# Side-chain swaps in a minibinder against a bacterial nucleotidyl transferase domain protein

The target is a bacterial polymerase nucleotidyl transferase domain-containing protein.

Target sequence: MVRDQLIKTLNQHRTELMQEYGVKSLALFGSVARGDERDGSDVDLLVEFDDRPVGLFHLMATEQRIRDLLGAAKVDLVLRRAVIEELREPIFREAVDVFSTEEMEVSRPSHDGSD

Starting minibinder: QNAVDVLIEFFEAFYLGESPDVSASDFDDDEQEIIRELKEEMGIEDLSPRAAYDLFMRFLRKLKRKVKDPRQREALQELIDFVERKEKYFVRRQ

Predicted complex (target, then binder):
């Protein structure tokens, strides 16, 4: 239930996240994705950005915007490619997609994006 | 500030597995020494994620102590806090 509400809220703002912040894909992981969260649990998100240059300040600003959108103090936005090898399997297995550019391409023609 | 931005870009490239393209001439003498130490450490073929994290955090804190602009100091503190929250995804727990 918390998971479904978070996904709904993030999707309500996906145009802003995609267009203004360059978010290509977003997925939940951790306790919220598993459905065993408690009060004060982090909202853990995996992110991929489009081809624009992305630095740590951009990642930090995107995280803050998501924190503001959700009204949640404990949002943890993690670059998918920055996850250390030994954590990749367990994290990616439990991840629940929120949105991706590939899903939007079904409704909009002519992007090259298989990403 | 330009020197702060260059140092952050340098370590962002390292953090993301990219080769940094920064010139030490963009920094003052103390900052140049930090950059020289960083480049020497990165010359190690297998710099561990723990060593890279510790090195980056040491440089961020050292830089924050030297920067006088309150807005830049606040931005550096926010970056320090942000990177600390990401530690568990970049380094093995002790």
């Amino acid at each position: 239930m918390v998971r479904d509400q978070l996904i709904k809220t993030l999707n309500q703002h996906r145009t802003e996240l995609m267009q203004e912040y360059g978010v290509k894909s977003l997925a939940l992981f951790g306790s919220v994705a598993r459905g065993d969260e408690r009060d004060g649990s982090d909202v853990d998100l995996l992110v991929e950005f489009d081809d624009r240059p992305v630095g740590l300040f951009h990642l930090m600003a995107t995280e803050q915007r998501i924190r503001d959108l959700l009204g949640a103090a404990k949002v943890d936005l993690v670059l998918r490619r920055a996850v250390i090898e030994e954590l990749r399997e367990p994290i990616f297995r439990e991840a629940v997609d929120v949105f991706s550019t590939e899903e939007m391409e079904v409704s909009r023609p002519s992007h090259d994006g298989s990403d | 500030q330009n020197a702060v931005d260059v140092l952050i870009e340098f370590f962002e490239a390292f953090y993301l597995g990219e080769s940094p393209d920064v010139s030490a001439s963009d920094f003052d003498d103390d900052e140049q020494e930090i950059i020289r130490e960083l480049k020497e450490e990165m010359g190690i073929e297998d710099l561990s994620p723990r060593a890279a994290y510790d090195l980056f955090m040491r440089f961020l804190r050292k830089l924050k102590r030297k920067v006088k602009d309150p807005r830049q100091r606040e931005a550096l503190q926010e970056l320090i806090d942000f990177v600390e929250r990401k530690e568990k995804y970049f380094v093995r727990r002790q």

All structures and changes in binding described here are computed predictions, not laboratory measurements.

## Helix 4 at the target's Leu59, Met60 and Glu63

The first mutant, Phe82Glu in binder helix 4, scores below its parent, the starting design. Phe82 rests against target Leu59, Met60 and Glu63, whereas the mutant has no reliably predicted binding position. A likely reason is that glutamate brings a negative charge to a partly nonpolar patch that already holds an acid.

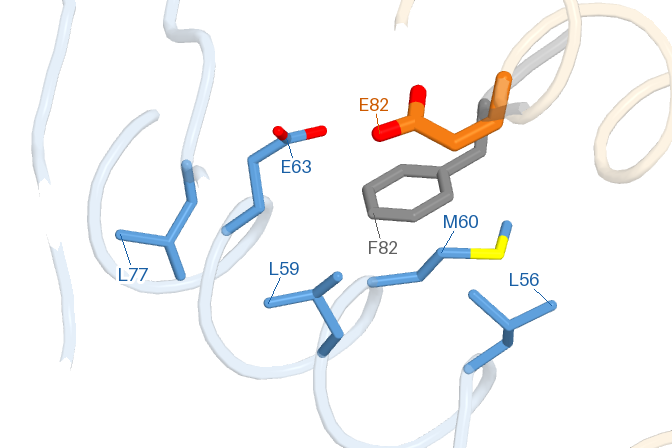
Phe82Glu, with the old side chain in gray, the new one in orange, and target Leu56, Leu59, Met60, Glu63 and Leu77 in blue. Only one of the repeated predictions is pictured each time, with dashes for its possible hydrogen bonds; a bond that most other predictions lack is treated as absent in the text.

## Helices 1 and 3

Ile8Val, in helix 1, scores level with the parent, which is kept whenever a mutant ties. The shorter valine gives up isoleucine's contact with target Phe57, but binder Asp21 and Val22 now meet that ring and may compensate.

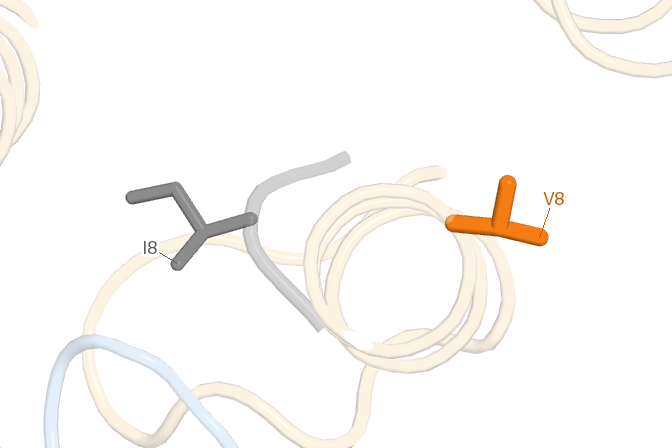
Ile8Val, with the old binder overlaid on the new pose and no target residue near enough to draw.

Asp54Glu, in helix 3, has essentially no predicted effect. The swap lengthens the side chain and preserves its charge, and neither acid stays in touch with the target.

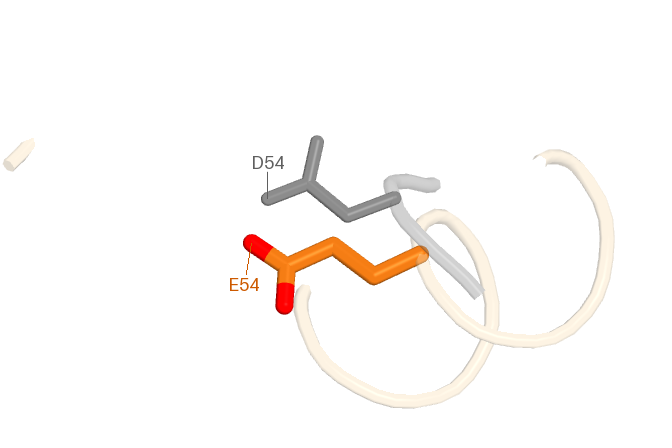
Asp54Glu, with no target residue close enough to show.

The calculation is indifferent to Asp5Glu in helix 1. Here too, the added methylene brings no lasting contact to a position that had none.

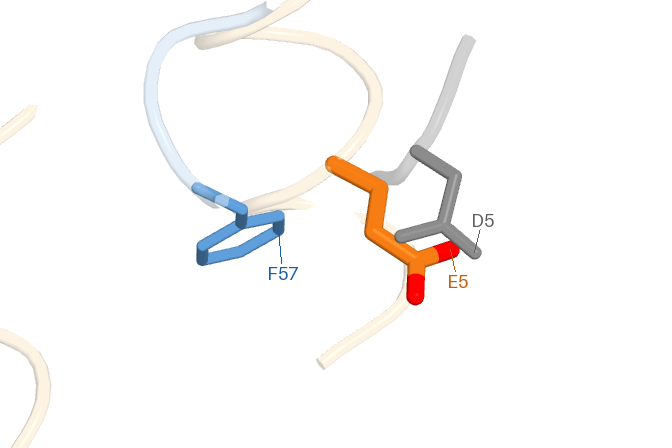
Asp5Glu, shown with target Phe57.

## The target-facing sides of helices 1 and 4

Pairing Ile8Val with Tyr89Leu in helix 4 is expected to hurt. Tyr89 nestles against target Phe29, Val78 and Ile91, hydrogen-bonds to Asp76, and shares a backbone hydrogen bond with Ile84. The mutant cannot be placed on the target with confidence. Because Ile8Val alone is neutral, the probable cause is the loss of tyrosine's broad ring and hydroxyl.

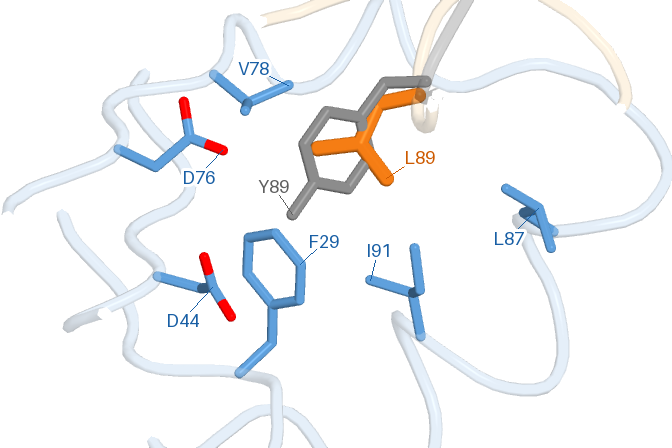
Tyr89Leu among target Phe29, Asp44, Asp76, Val78, Leu87 and Ile91.

Glu12His with Leu16Ile, both in helix 1, scores about the same as the parent. Glu12 lies against target Gly55 and Leu56 and accepts a hydrogen bond from the Leu56 backbone, while Leu16 only grazes target Val54, Leu79 and Arg81. Neither replacement holds a contact, though a new one between binder Phe82 and target Leu56 may offset the loss.

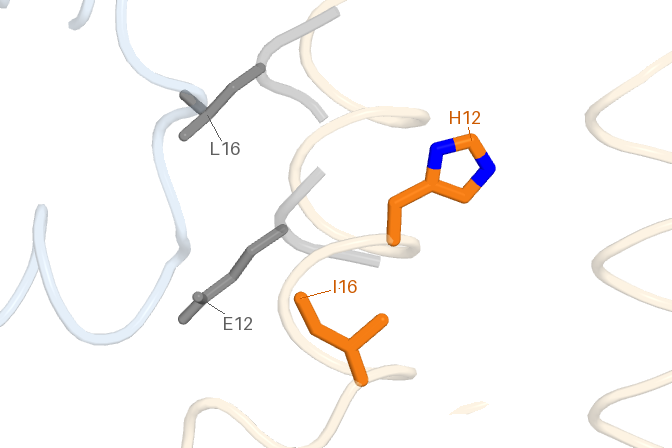
Glu12His and Leu16Ile, with the old binder overlaid on the new pose and no target residue within drawing range.

For Phe82Leu, the predicted effect is negative. The ring's contacts with target Leu59, Met60 and Glu63 give way to an uncertain binding arrangement. Leucine is also nonpolar, so hydrophobicity alone appears insufficient here, and shape may matter.

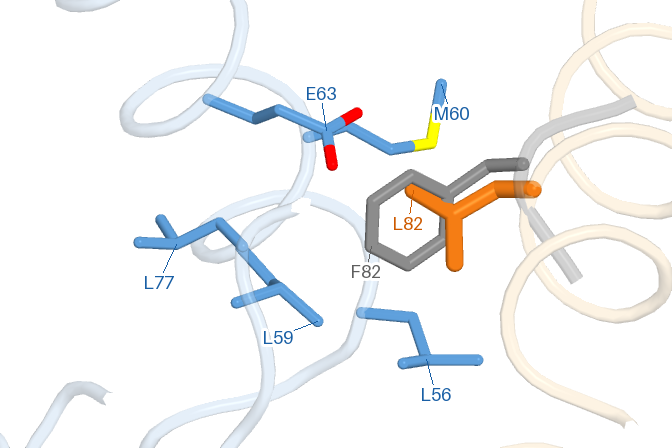
Phe82Leu beside target Leu56, Leu59, Met60 and Glu63.

The mutant combining Pro49Glu in helix 3 with Lys86Thr in helix 4 is disfavored. In the parent, Pro49 just brushes target Ile84, while Lys86 forms salt bridges with target Glu63 and Asp76. No dependable complex emerges after the swaps. A short, neutral threonine cannot replace those bridges, which is a plausible explanation, although neither swap is tested alone.

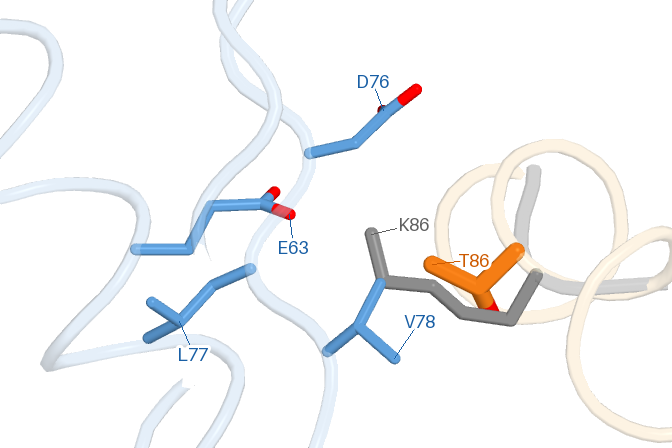
Lys86Thr with target Glu63, Asp76, Leu77 and Val78.

Tyr15His in helix 1 plus Lys88Leu in helix 4 leaves the prediction about where it was. His15 loses tyrosine's contact with target Leu56, which binder Val83 now touches. Position 88 stays peripheral: lysine skims target Asp42, Asp76 and Leu87, and leucine skims Ile84 and Leu87.

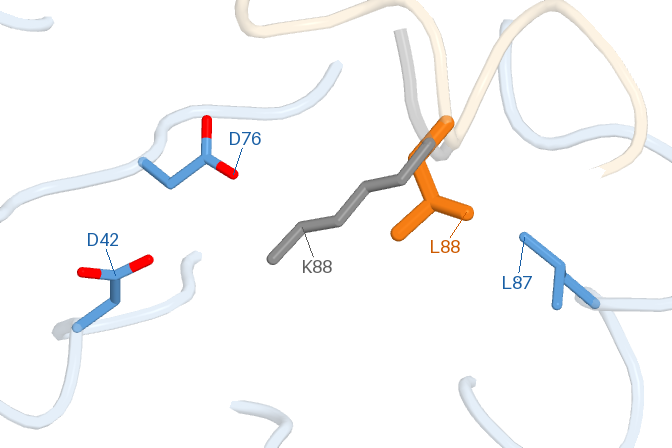
Lys88Leu near target Asp42, Asp76 and Leu87.

Phe82Gln scores on a par with the parent. Of the ring's partners, glutamine retains only target Met60, while binder Pro20 and Val83 pick up target Phe57 and Leu56, respectively. An aromatic ring is therefore not essential. Glutamine may be tolerated because it lacks glutamate's charge and is longer and more polar than leucine.

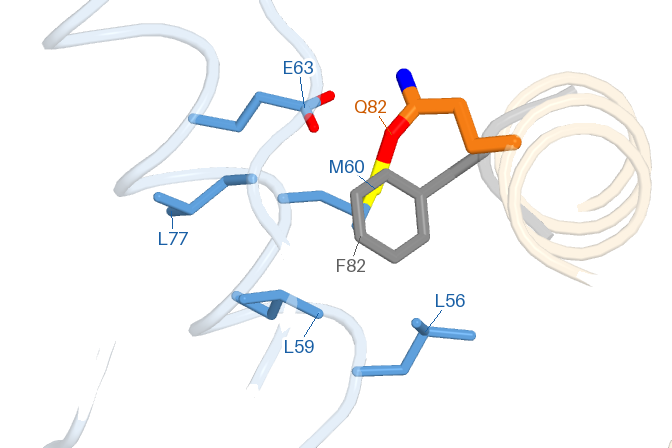
Phe82Gln facing target Leu56, Leu59, Met60 and Glu63.

## Helix 4 and the binder's tail

The predicted effect of Leu79Ile with Phe90Tyr, both in helix 4, is positive, and this mutant becomes the parent. Binder residue 79 trades target Leu56 for Met60. Tyr90 keeps phenylalanine's contact with target Ala82, adds Val78, and hydrogen-bonds to the backbone of the target's Leu79, presumably through its new hydroxyl. Binder Val6 also gains target Leu79, and binder Phe82 gains target Leu56. Either the hydrogen bond or the rearranged packing could contribute, so neither swap can claim the credit alone.

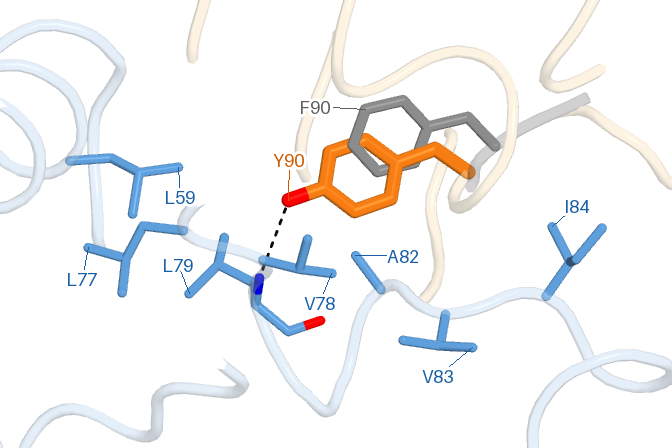
Phe90Tyr with target residues including Val78, Leu79, Ala82 and Ile84.

Arg92Ile, in the tail after helix 4, is expected neither to help nor to hurt. In this parent, arginine makes only glancing contact with target Ile84 and Glu86. Isoleucine is just as loosely engaged with Ile84 and Leu87, so little seems to be lost or gained.

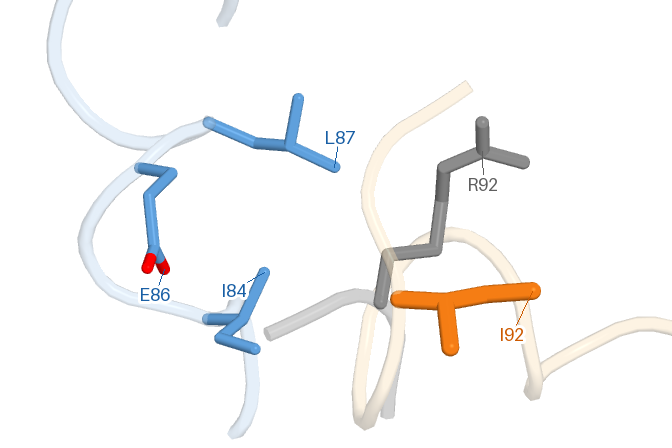
Arg92Ile near target Ile84, Glu86 and Leu87.

## Helix 1, the following loop and the binder's C-terminal end

Phe10Ser, in helix 1, scores below the parent. Phe10 sits against target Leu56 and Leu59. Serine still touches Leu56 and adds a hydrogen bond to its backbone, but no longer reaches Leu59. That bond and a new contact from binder Val83 to target Leu56 apparently cannot repay the loss of a large nonpolar surface.

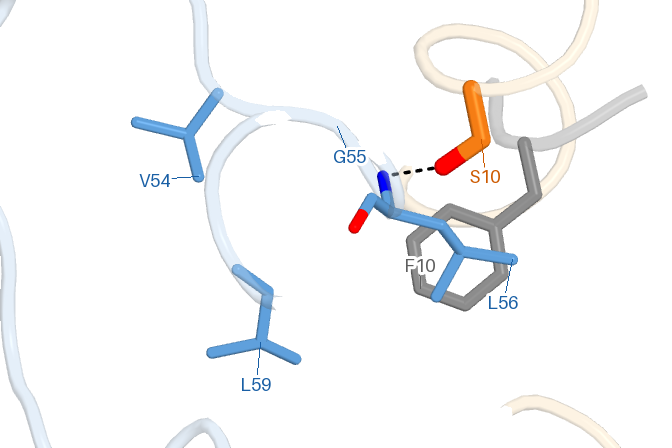
Phe10Ser beside target Val54, Gly55, Leu56 and Leu59.

The calculation favors Val22Phe, in the loop after helix 1, and the swap is carried forward. Neither residue holds a persistent contact with the target, so the contacts do not explain the gain.

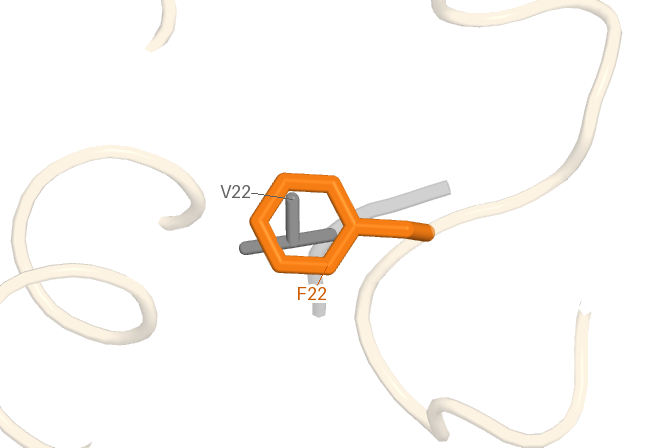
Val22Phe, with no target residue near enough to appear.

Ala13Asp in helix 1 together with Tyr90Met in helix 4 is expected to help, and both swaps enter the parent. Where Ala13 simply touches target Phe57, Asp13 lies against Gly55 and hydrogen-bonds to the backbones of Leu56 and Phe57. These two residues begin a target helix, where free backbone NH groups generally suit a carboxylate.

Met90 keeps the contact with target Ala82 but gives up the hydrogen bond to target Leu79, and binder Pro20 leaves target Phe57. Capping the helix may outweigh these losses, though the effects of the two swaps cannot be separated.

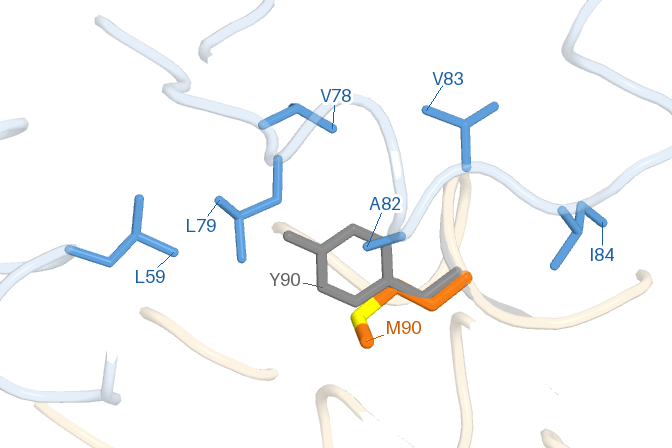
Tyr90Met with target residues including Val78, Leu79, Ala82 and Ile84.

Arg92Pro makes no appreciable difference to the prediction, so arginine stays. In the current parent it leans on target Glu86 and forms a salt bridge with it, whereas proline rests on target Ile84. The bridge may be worth little, or the nonpolar contact may replace it.

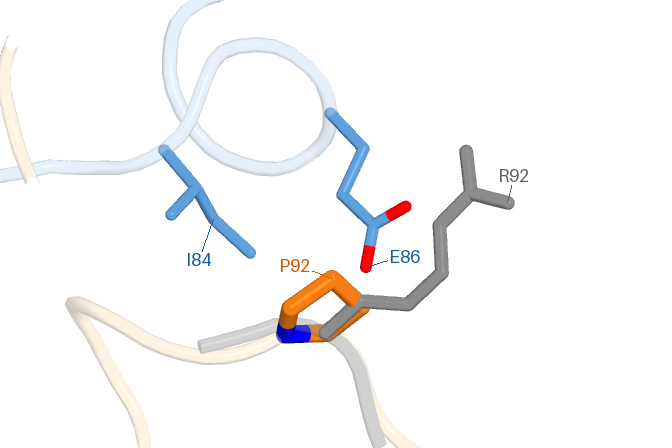
Arg92Pro beside target Ile84 and Glu86.

Val6Ile in helix 1 with the reversion Ile79Leu in helix 4 is disfavored by the calculation. Ile6 meets the same target residues as valine: Leu79, Arg81 and Ala82. At binder position 79, leucine keeps target Phe57 and Met60 and even adds Leu56. The contacts do not account for the drop, and either swap could be responsible.

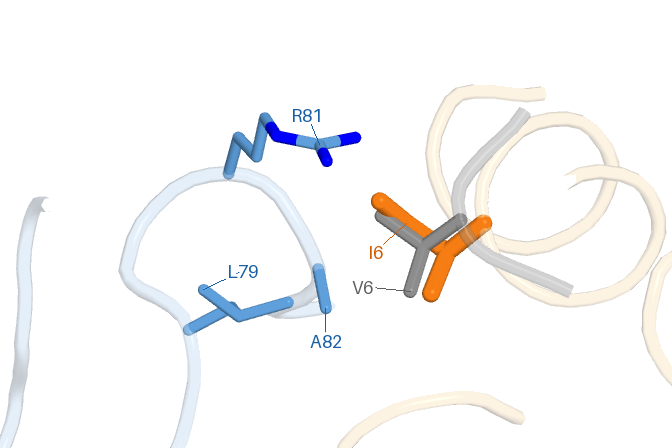
Val6Ile against target Leu79, Arg81 and Ala82.

## The whole interface

The best design carries Ala13Asp, Val22Phe, Leu79Ile and Phe90Met, the last by way of tyrosine. It scores far above the starting design, and its interface is predicted with confidence.

Final sequence: QNAVDVLIEFFEDFYLGESPDFSASDFDDDEQEIIRELKEEMGIEDLSPRAAYDLFMRFLRKLKRKVKDPRQREALQEIIDFVERKEKYMVRRQ

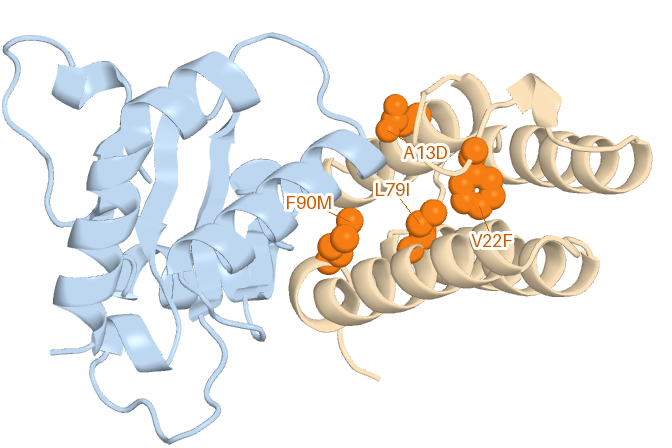
The final complex, with the target in pale blue, the binder in pale orange and the side chains that differ from the start as orange spheres.

The predictions favor a binder that covers two largely nonpolar regions with helices 1 and 4. Binder Phe10, Ile79 and Phe82 cover target Leu56, Phe57, Leu59 and Met60, with glutamine tolerated at position 82 in the starting design. In the other region, binder Tyr89 sets its ring against target Phe29, Val78 and Ile91, while the hydrophobic Val6 and Met90 gather around target Ala82.

Polar partners complete the modelled fit. Binder Asp13 accepts hydrogen bonds from the start of a target helix, and the basic Arg85 and Lys86 pair with target Glu63 and Asp76. Binder Glu9 also bridges to target Arg81, though no mutant tests it. Phenylalanine is favored at binder position 22 without a lasting target contact, and position 92 accepts quite different side chains.

On the binder, the calculations argue against glutamate or leucine at 82 and serine at 10. With less certainty, because the swaps come in pairs, they also discourage leucine at 89, threonine at 86 with glutamate at 49, and isoleucine at 6 with leucine at 79.